# Changing a minibinder against a DUF1471 protein

The starting design is an 87-residue minibinder that sets its third and fourth helices against a DUF1471 domain-containing protein from Vibrionaceae. All structures and binding outcomes here are predictions, with no affinity measurements behind them.

Target: MNKITLLLLSLVALGGCVTRKVPVMPAAKSIGEISEVAIRNLQCEMIDTYTLGDSHPNNVTPILKNQTYMSGGNRYRIAEVLDTSRGRPSSVVAEIFMCNSATYKAKPAGIVSLLPGAHAVKPIAFAEIENSTCKVLGSHVVEETSPDGLYTELANEVFMRGGNRYHITNIIATDGSNATSVAADIYRCKHQSVAF

Starting binder: MSLYEFLAKFPGEVLKDFAEKSPGEVSESELELIKKSFEKELEEVEGKSDEELYEWLADFINTAFEIEFKSLEELKEFVEKLKKKYQ

Here is the predicted structure of the unmutated complex.
Amino acid sequence: MNKITLLLLSLVALGGCVTRKVPVMPAAKSIGEISEVAIRNLQCEMIDTYTLGDSHPNNVTPILKNQTYMSGGNRYRIAEVLDTSRGRPSSVVAEIFMCNSATYKAKPAGIVSLLPGAHAVKPIAFAEIENSTCKVLGSHVVEETSPDGLYTELANEVFMRGGNRYHITNIIATDGSNATSVAADIYRCKHQSVAF
Amino acid sequence: MSLYEFLAKFPGEVLKDFAEKSPGEVSESELELIKKSFEKELEEVEGKSDEELYEWLADFINTAFEIEFKSLEELKEFVEKLKKKYQ
């Protein structure tokens, strides 16, 4: 019995409430969700549809990232939630896209162009979140980049997720006084009288 | 107050405090879905020992909030803190 097989058996035997984590492939780490609006604005090509069967909710995103990469795409959209477990999606239908990679690059660090539509993305303070109709879309970590590219990358990601606002929760790295890596929460907030 | 009775009396409050430990932000609409599932499963574990309830609770919060305590003892300590808060 090799050491890897013994190690895996030991982990299973010791874990009473163990959920097996699906690792995200290194090449798939930059893959994320994309909104319907961003799909149209970037003229993304749908290249596949994938049905994820009953899975632990903590594994849904990792599996979708890996599957998107293996299908040759760079973004995915959850088209339908087929089932939930403890309030989170556990089975979904996902659409897999190839979106204009020349317009958006996650690595290496460099200046990316602001996507059409990302101009409307703005920060939001906690007090304004509490007094607004906002849907939380999730969080994102901007990996270390040039100071000039940080807010462009953040705005692009917010837009692609279908959001319009973000709140920086942590400044992870700086170059002098300029942030080069941040963690942020992503929101979709309504406007009162004007459609997007 | 027994563990079961505490969780049954303060499900929203308990879940909100767990949500604050989540690595991501949990919206009010998401929390309501989680609460609905929590209350349903809590009925199914009525009559279980406190140890069985803590094992169930650890699994529930891991699934709902992506929280993993180092041990059941760490979870028990947190729950005792919540009991003091809401009693």

The interface centres on target R86, which pairs with binder E41 and D59 and lies against binder S37, F60 and T63. Nearby, binder I34 rests on target G87, binder N62 hydrogen-bonds to target N58, and binder E66 forms a salt bridge with target R88. Each variant changes the incumbent, the best binder so far.

## E to D at position 25, E to L at 55, F to I at 60, E to G at 66

Computed binding goes down, and the starting design stays. Binder positions 25 and 55 remain unengaged, and I60 still meets target R86. Glycine gives up the salt bridge to target R88, a plausible cost, although the binder moves and its E68 picks up target K21.

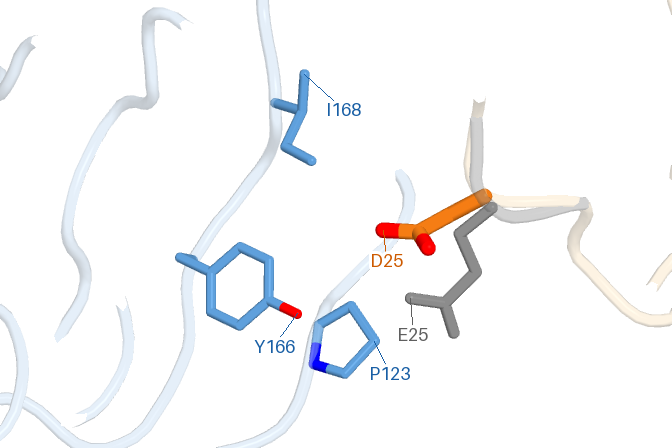
E to D at position 25 (old side chain gray, new orange), with target P123, Y166 and I168 in blue. Dashes in these pictures mark polar contacts in a single prediction; some don't hold up in repeat predictions, and the text doesn't count them.

## E to L at position 25, E to K at 55, F to D at 60, A to E at 64

This set is expected to hurt badly, and the binder cannot be placed reliably. Acids near target R86 and R88 look attractive, but may not repay the loss of binder F60's ring against R86.

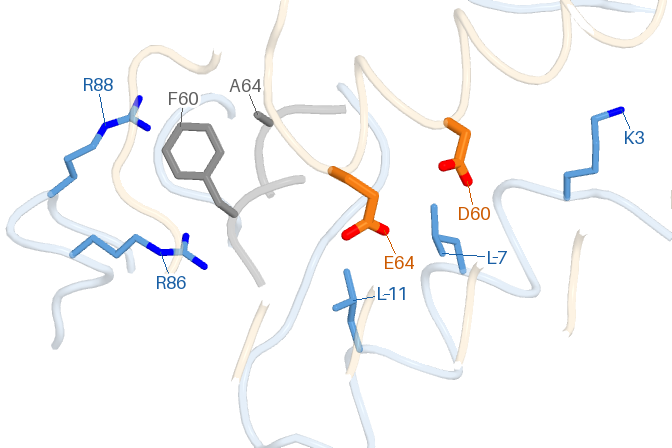
A to E at position 64 and F to D at 60, with target residues including R86 and R88.

## E to K at position 25, A to W at 64

Computed binding falls steeply, leaving no dependable arrangement. In the incumbent, A64 on the fourth helix only grazes target R86 and R88. Tryptophan may crowd that loop, though its effect is inseparable from the charge reversal.

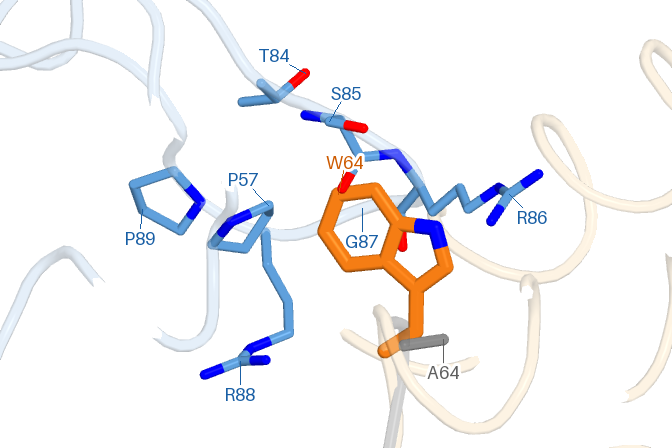
A to W at position 64, with target P57 and T84 through P89.

## L to N at position 33, I to D at 34, F to E at 60

The predicted loss is large, and the placement uncertain. These hydrophobic binder residues originally brush or cover target G87 and R86. Polar replacements are costlier to take out of water, which may matter here.

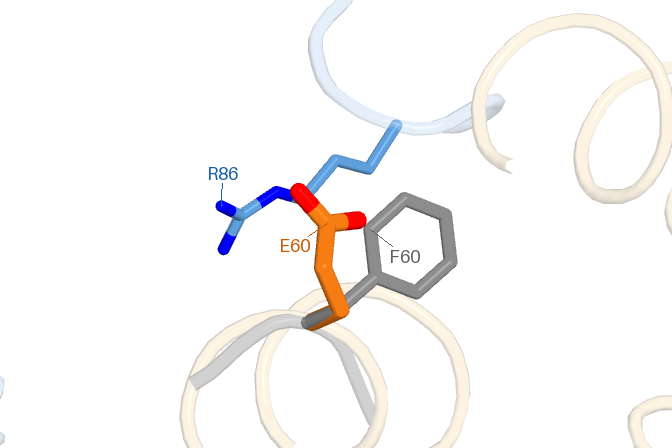
F to E at position 60, with target R86.

## E to K at position 25, L to K at 33, E to K at 41, F to L at 60

Computed binding drops sharply, with no credible complex. Binder E41 normally pairs with target R86, so lysine would turn an attraction into a repulsion, one possible cause among these changes.

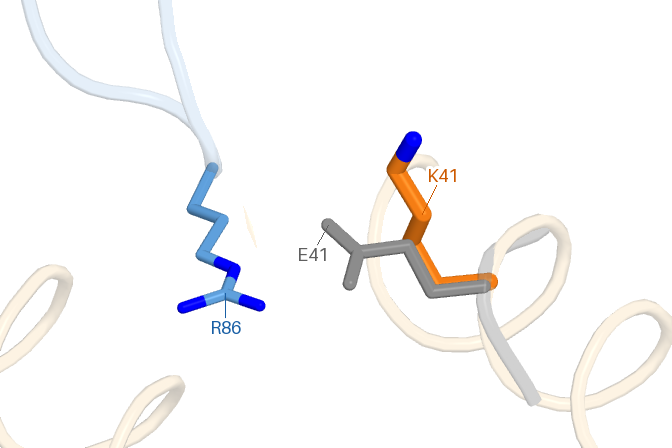
E to K at position 41, with target R86.

## E to Q at position 25, I to L at 34

The pair is expected to hurt greatly, and no reliable fit emerges. Binder E25 has no lasting partner, while I34 sits on target G87. Leucine's different branching might matter, but the contacts hardly explain so large a loss.

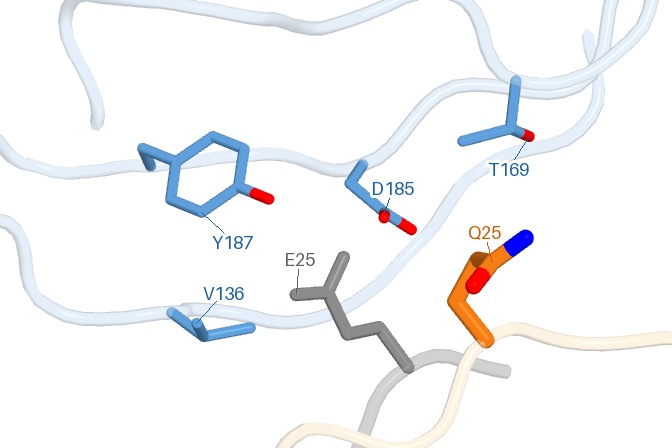
E to Q at position 25, with target V136, T169, D185 and Y187.

## E to R at position 25, F to M at 60, A to L at 64

Computed binding is much weaker and the docking unresolved. A flexible chain replaces the binder's ring against target R86, while leucine adds bulk alongside. Either could disturb the seating of that arginine.

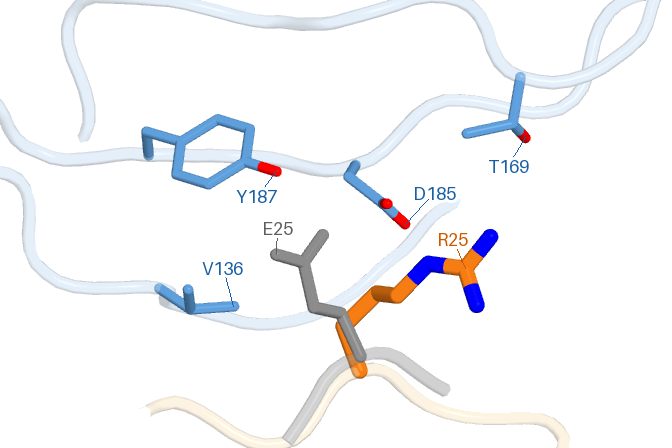
E to R at position 25, with target V136, T169, D185 and Y187.

## E to D at position 41, E to F at 66

A steep fall in computed binding follows, without a trustworthy structure. Both original glutamates make salt bridges: aspartate may be too short for target R86, and phenylalanine offers target R88 no countercharge.

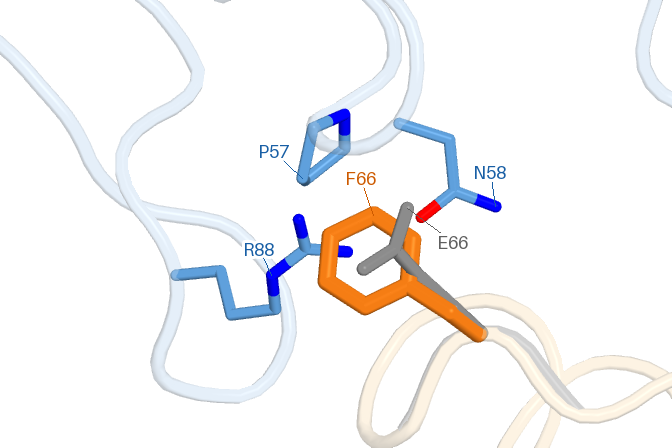
E to F at position 66, with target P57, N58 and R88.

## F to M at position 60, A to N at 64, E to Q at 66

These changes are expected to hurt severely, and the binder's location is unclear. Glutamine keeps glutamate's reach but lacks its charge for target R88. Losing the ring beside target R86 may compound that.

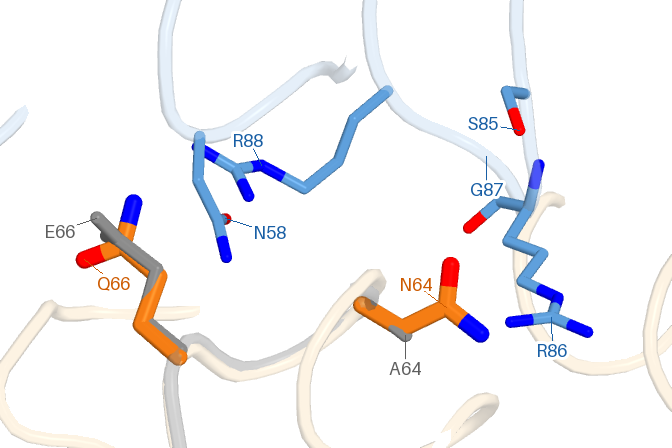
E to Q at position 66 and A to N at 64, with target N58 and S85 through R88.

## E to Q at position 25, W to Y at 56, D to I at 59, F to Y at 60

Computed binding goes far down, with no settled fit. The aromatic swaps near target R86 are fairly conservative, so the likelier problem is isoleucine, which cannot reproduce binder D59's salt bridge to that arginine.

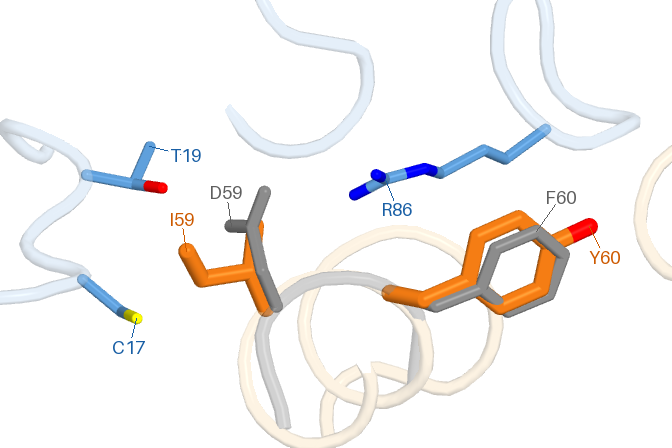
D to I at position 59 and F to Y at 60, with target C17, T19 and R86.

## E to I at position 25, L to F at 33, E to A at 55, A to L at 64

Predicted binding suffers heavily, and the starting design remains the incumbent. Neither glutamate holds the target, but binder positions 33 and 64 skim its R86–R88 stretch. Crowding is plausible, though there is no dependable complex to inspect.

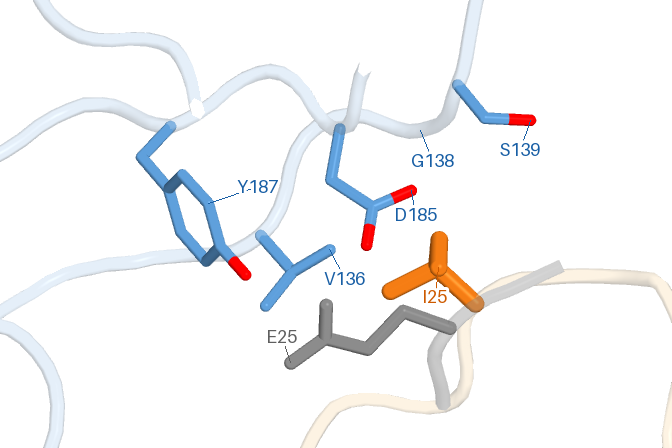
E to I at position 25, with target residues including V136, D185 and Y187.

## E to Y at position 25, S to D at 27, E to Q at 30

Computed binding goes up, making this the incumbent. None of the old side chains holds the target steadily. The binder now resettles, laying loop residue Y25 on target V136, while its Q30 grazes target G87 and R88 and its D27 stays free. An aromatic ring on a nonpolar valine may supply the gain, but no variant isolates it.

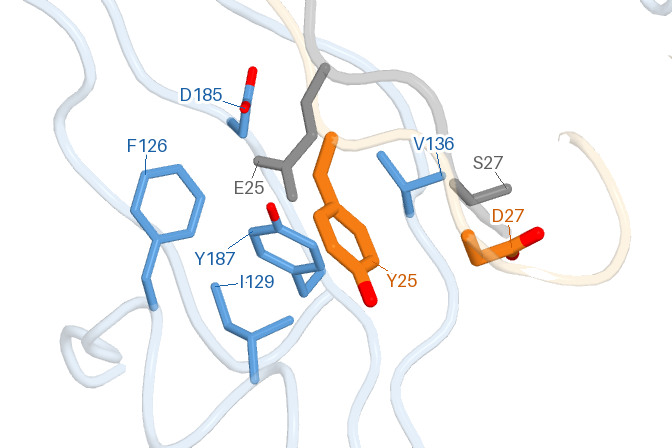
E to Y at position 25 and S to D at 27, with target residues including F126, I129 and V136.

## P to L at position 23, G to R at 24, L to S at 33, E to D at 66

This combination is expected to help and is carried forward. With the binder repositioned, previously idle loop positions engage: L23 meets target I168, and R24 meets target I171 despite the like charge of target R88 nearby. Binder Y25 gains target I124 and A125, binder D66 preserves the bridge to target R88, and binder S33 still skims target G87. The wider nonpolar contact plausibly outweighs the repulsion.

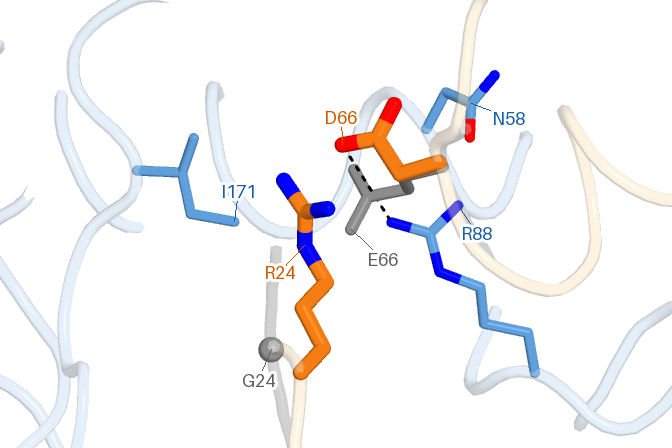
E to D at position 66 and G to R at 24, with target N58, R88 and I171.

## V to A at position 26, V to K at 45

Computed binding rises, and both changes are kept. Neither the loop site nor the third-helix site contacts the target consistently, before or after, and binder Y25 loses target I124. The contacts do not explain this gain.

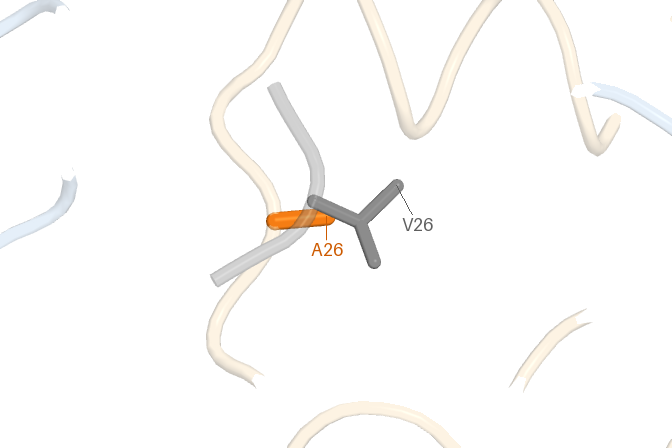
V to A at position 26, with no target residue close enough to draw.

## S to F at position 33, A to L at 64, I to V at 67, K to R at 70

The variant is expected to hurt badly and is dropped, its placement unresolved. In the incumbent, I67 rests on target S177 and K70 pairs with target D175. Their replacements are chemically similar, so added bulk at binder positions 33 and 64 is again a suspect.

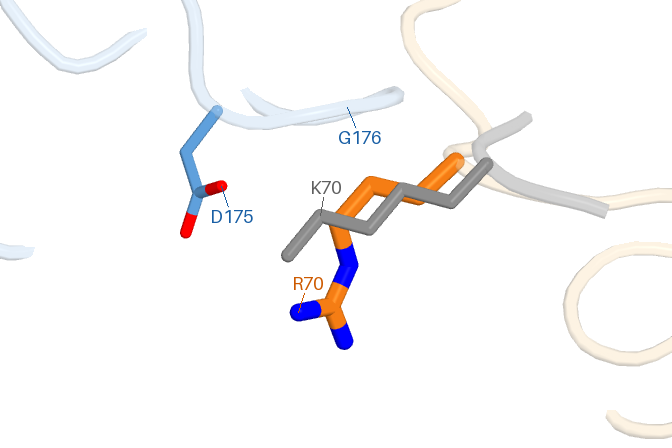
K to R at position 70, with target D175 and G176.

## F to N at position 10, K to E at 70

Computed binding declines, so the incumbent stands. Binder position 10 stays out of the interface, while E70 loses lysine's hold on target D175 and G176, as expected of an acid facing another acid. Binder K21 also releases target S177 and N178, and binder L23 leaves target I168. A hydrogen bond regained between binder T63 and target H56 apparently cannot compensate.

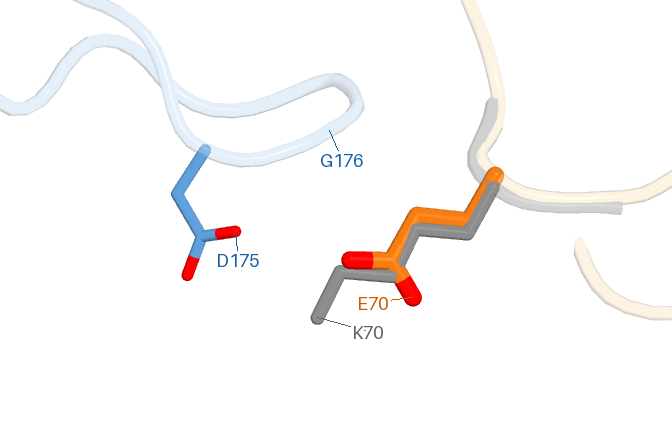
K to E at position 70, with target D175 and G176.

## The resulting design and the target's preferences

The best design is the variant that adds V to A at position 26 and V to K at 45, retaining binder L23, R24, Y25, D27, Q30, S33 and D66. Its computed binding is far above the start's, and its interface is modelled with confidence.

Final binder: MSLYEFLAKFPGEVLKDFAEKSLRYADESQLESIKKSFEKELEEKEGKSDEELYEWLADFINTAFDIEFKSLEELKEFVEKLKKKYQ

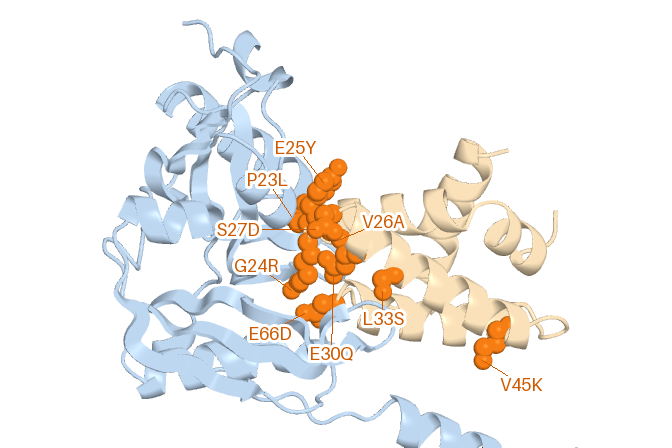
The whole final complex, target pale blue and binder pale orange, with side chains that differ from the start as orange spheres.

The predictions favor acids at binder positions 41 and 59 for target R86, and at 66 for target R88 and K21. Around them, binder I34, S37 and F60 fit against target R86 and G87, while binder N62 and T63 supply hydrogen bonds to target N58, R86 and R88.

They also favor loops that broaden the interface. Binder L23, R24 and Y25 offer sizeable nonpolar surfaces to target I168, I171 and P123. Binder K21 and residues 67 to 69 gather around target S177, and a positive K70 complements target D175.

The changes to avoid, all judged from combinations, are removing those complementary charges, replacing binder I34 or F60, enlarging binder A64, and putting phenylalanine at position 33.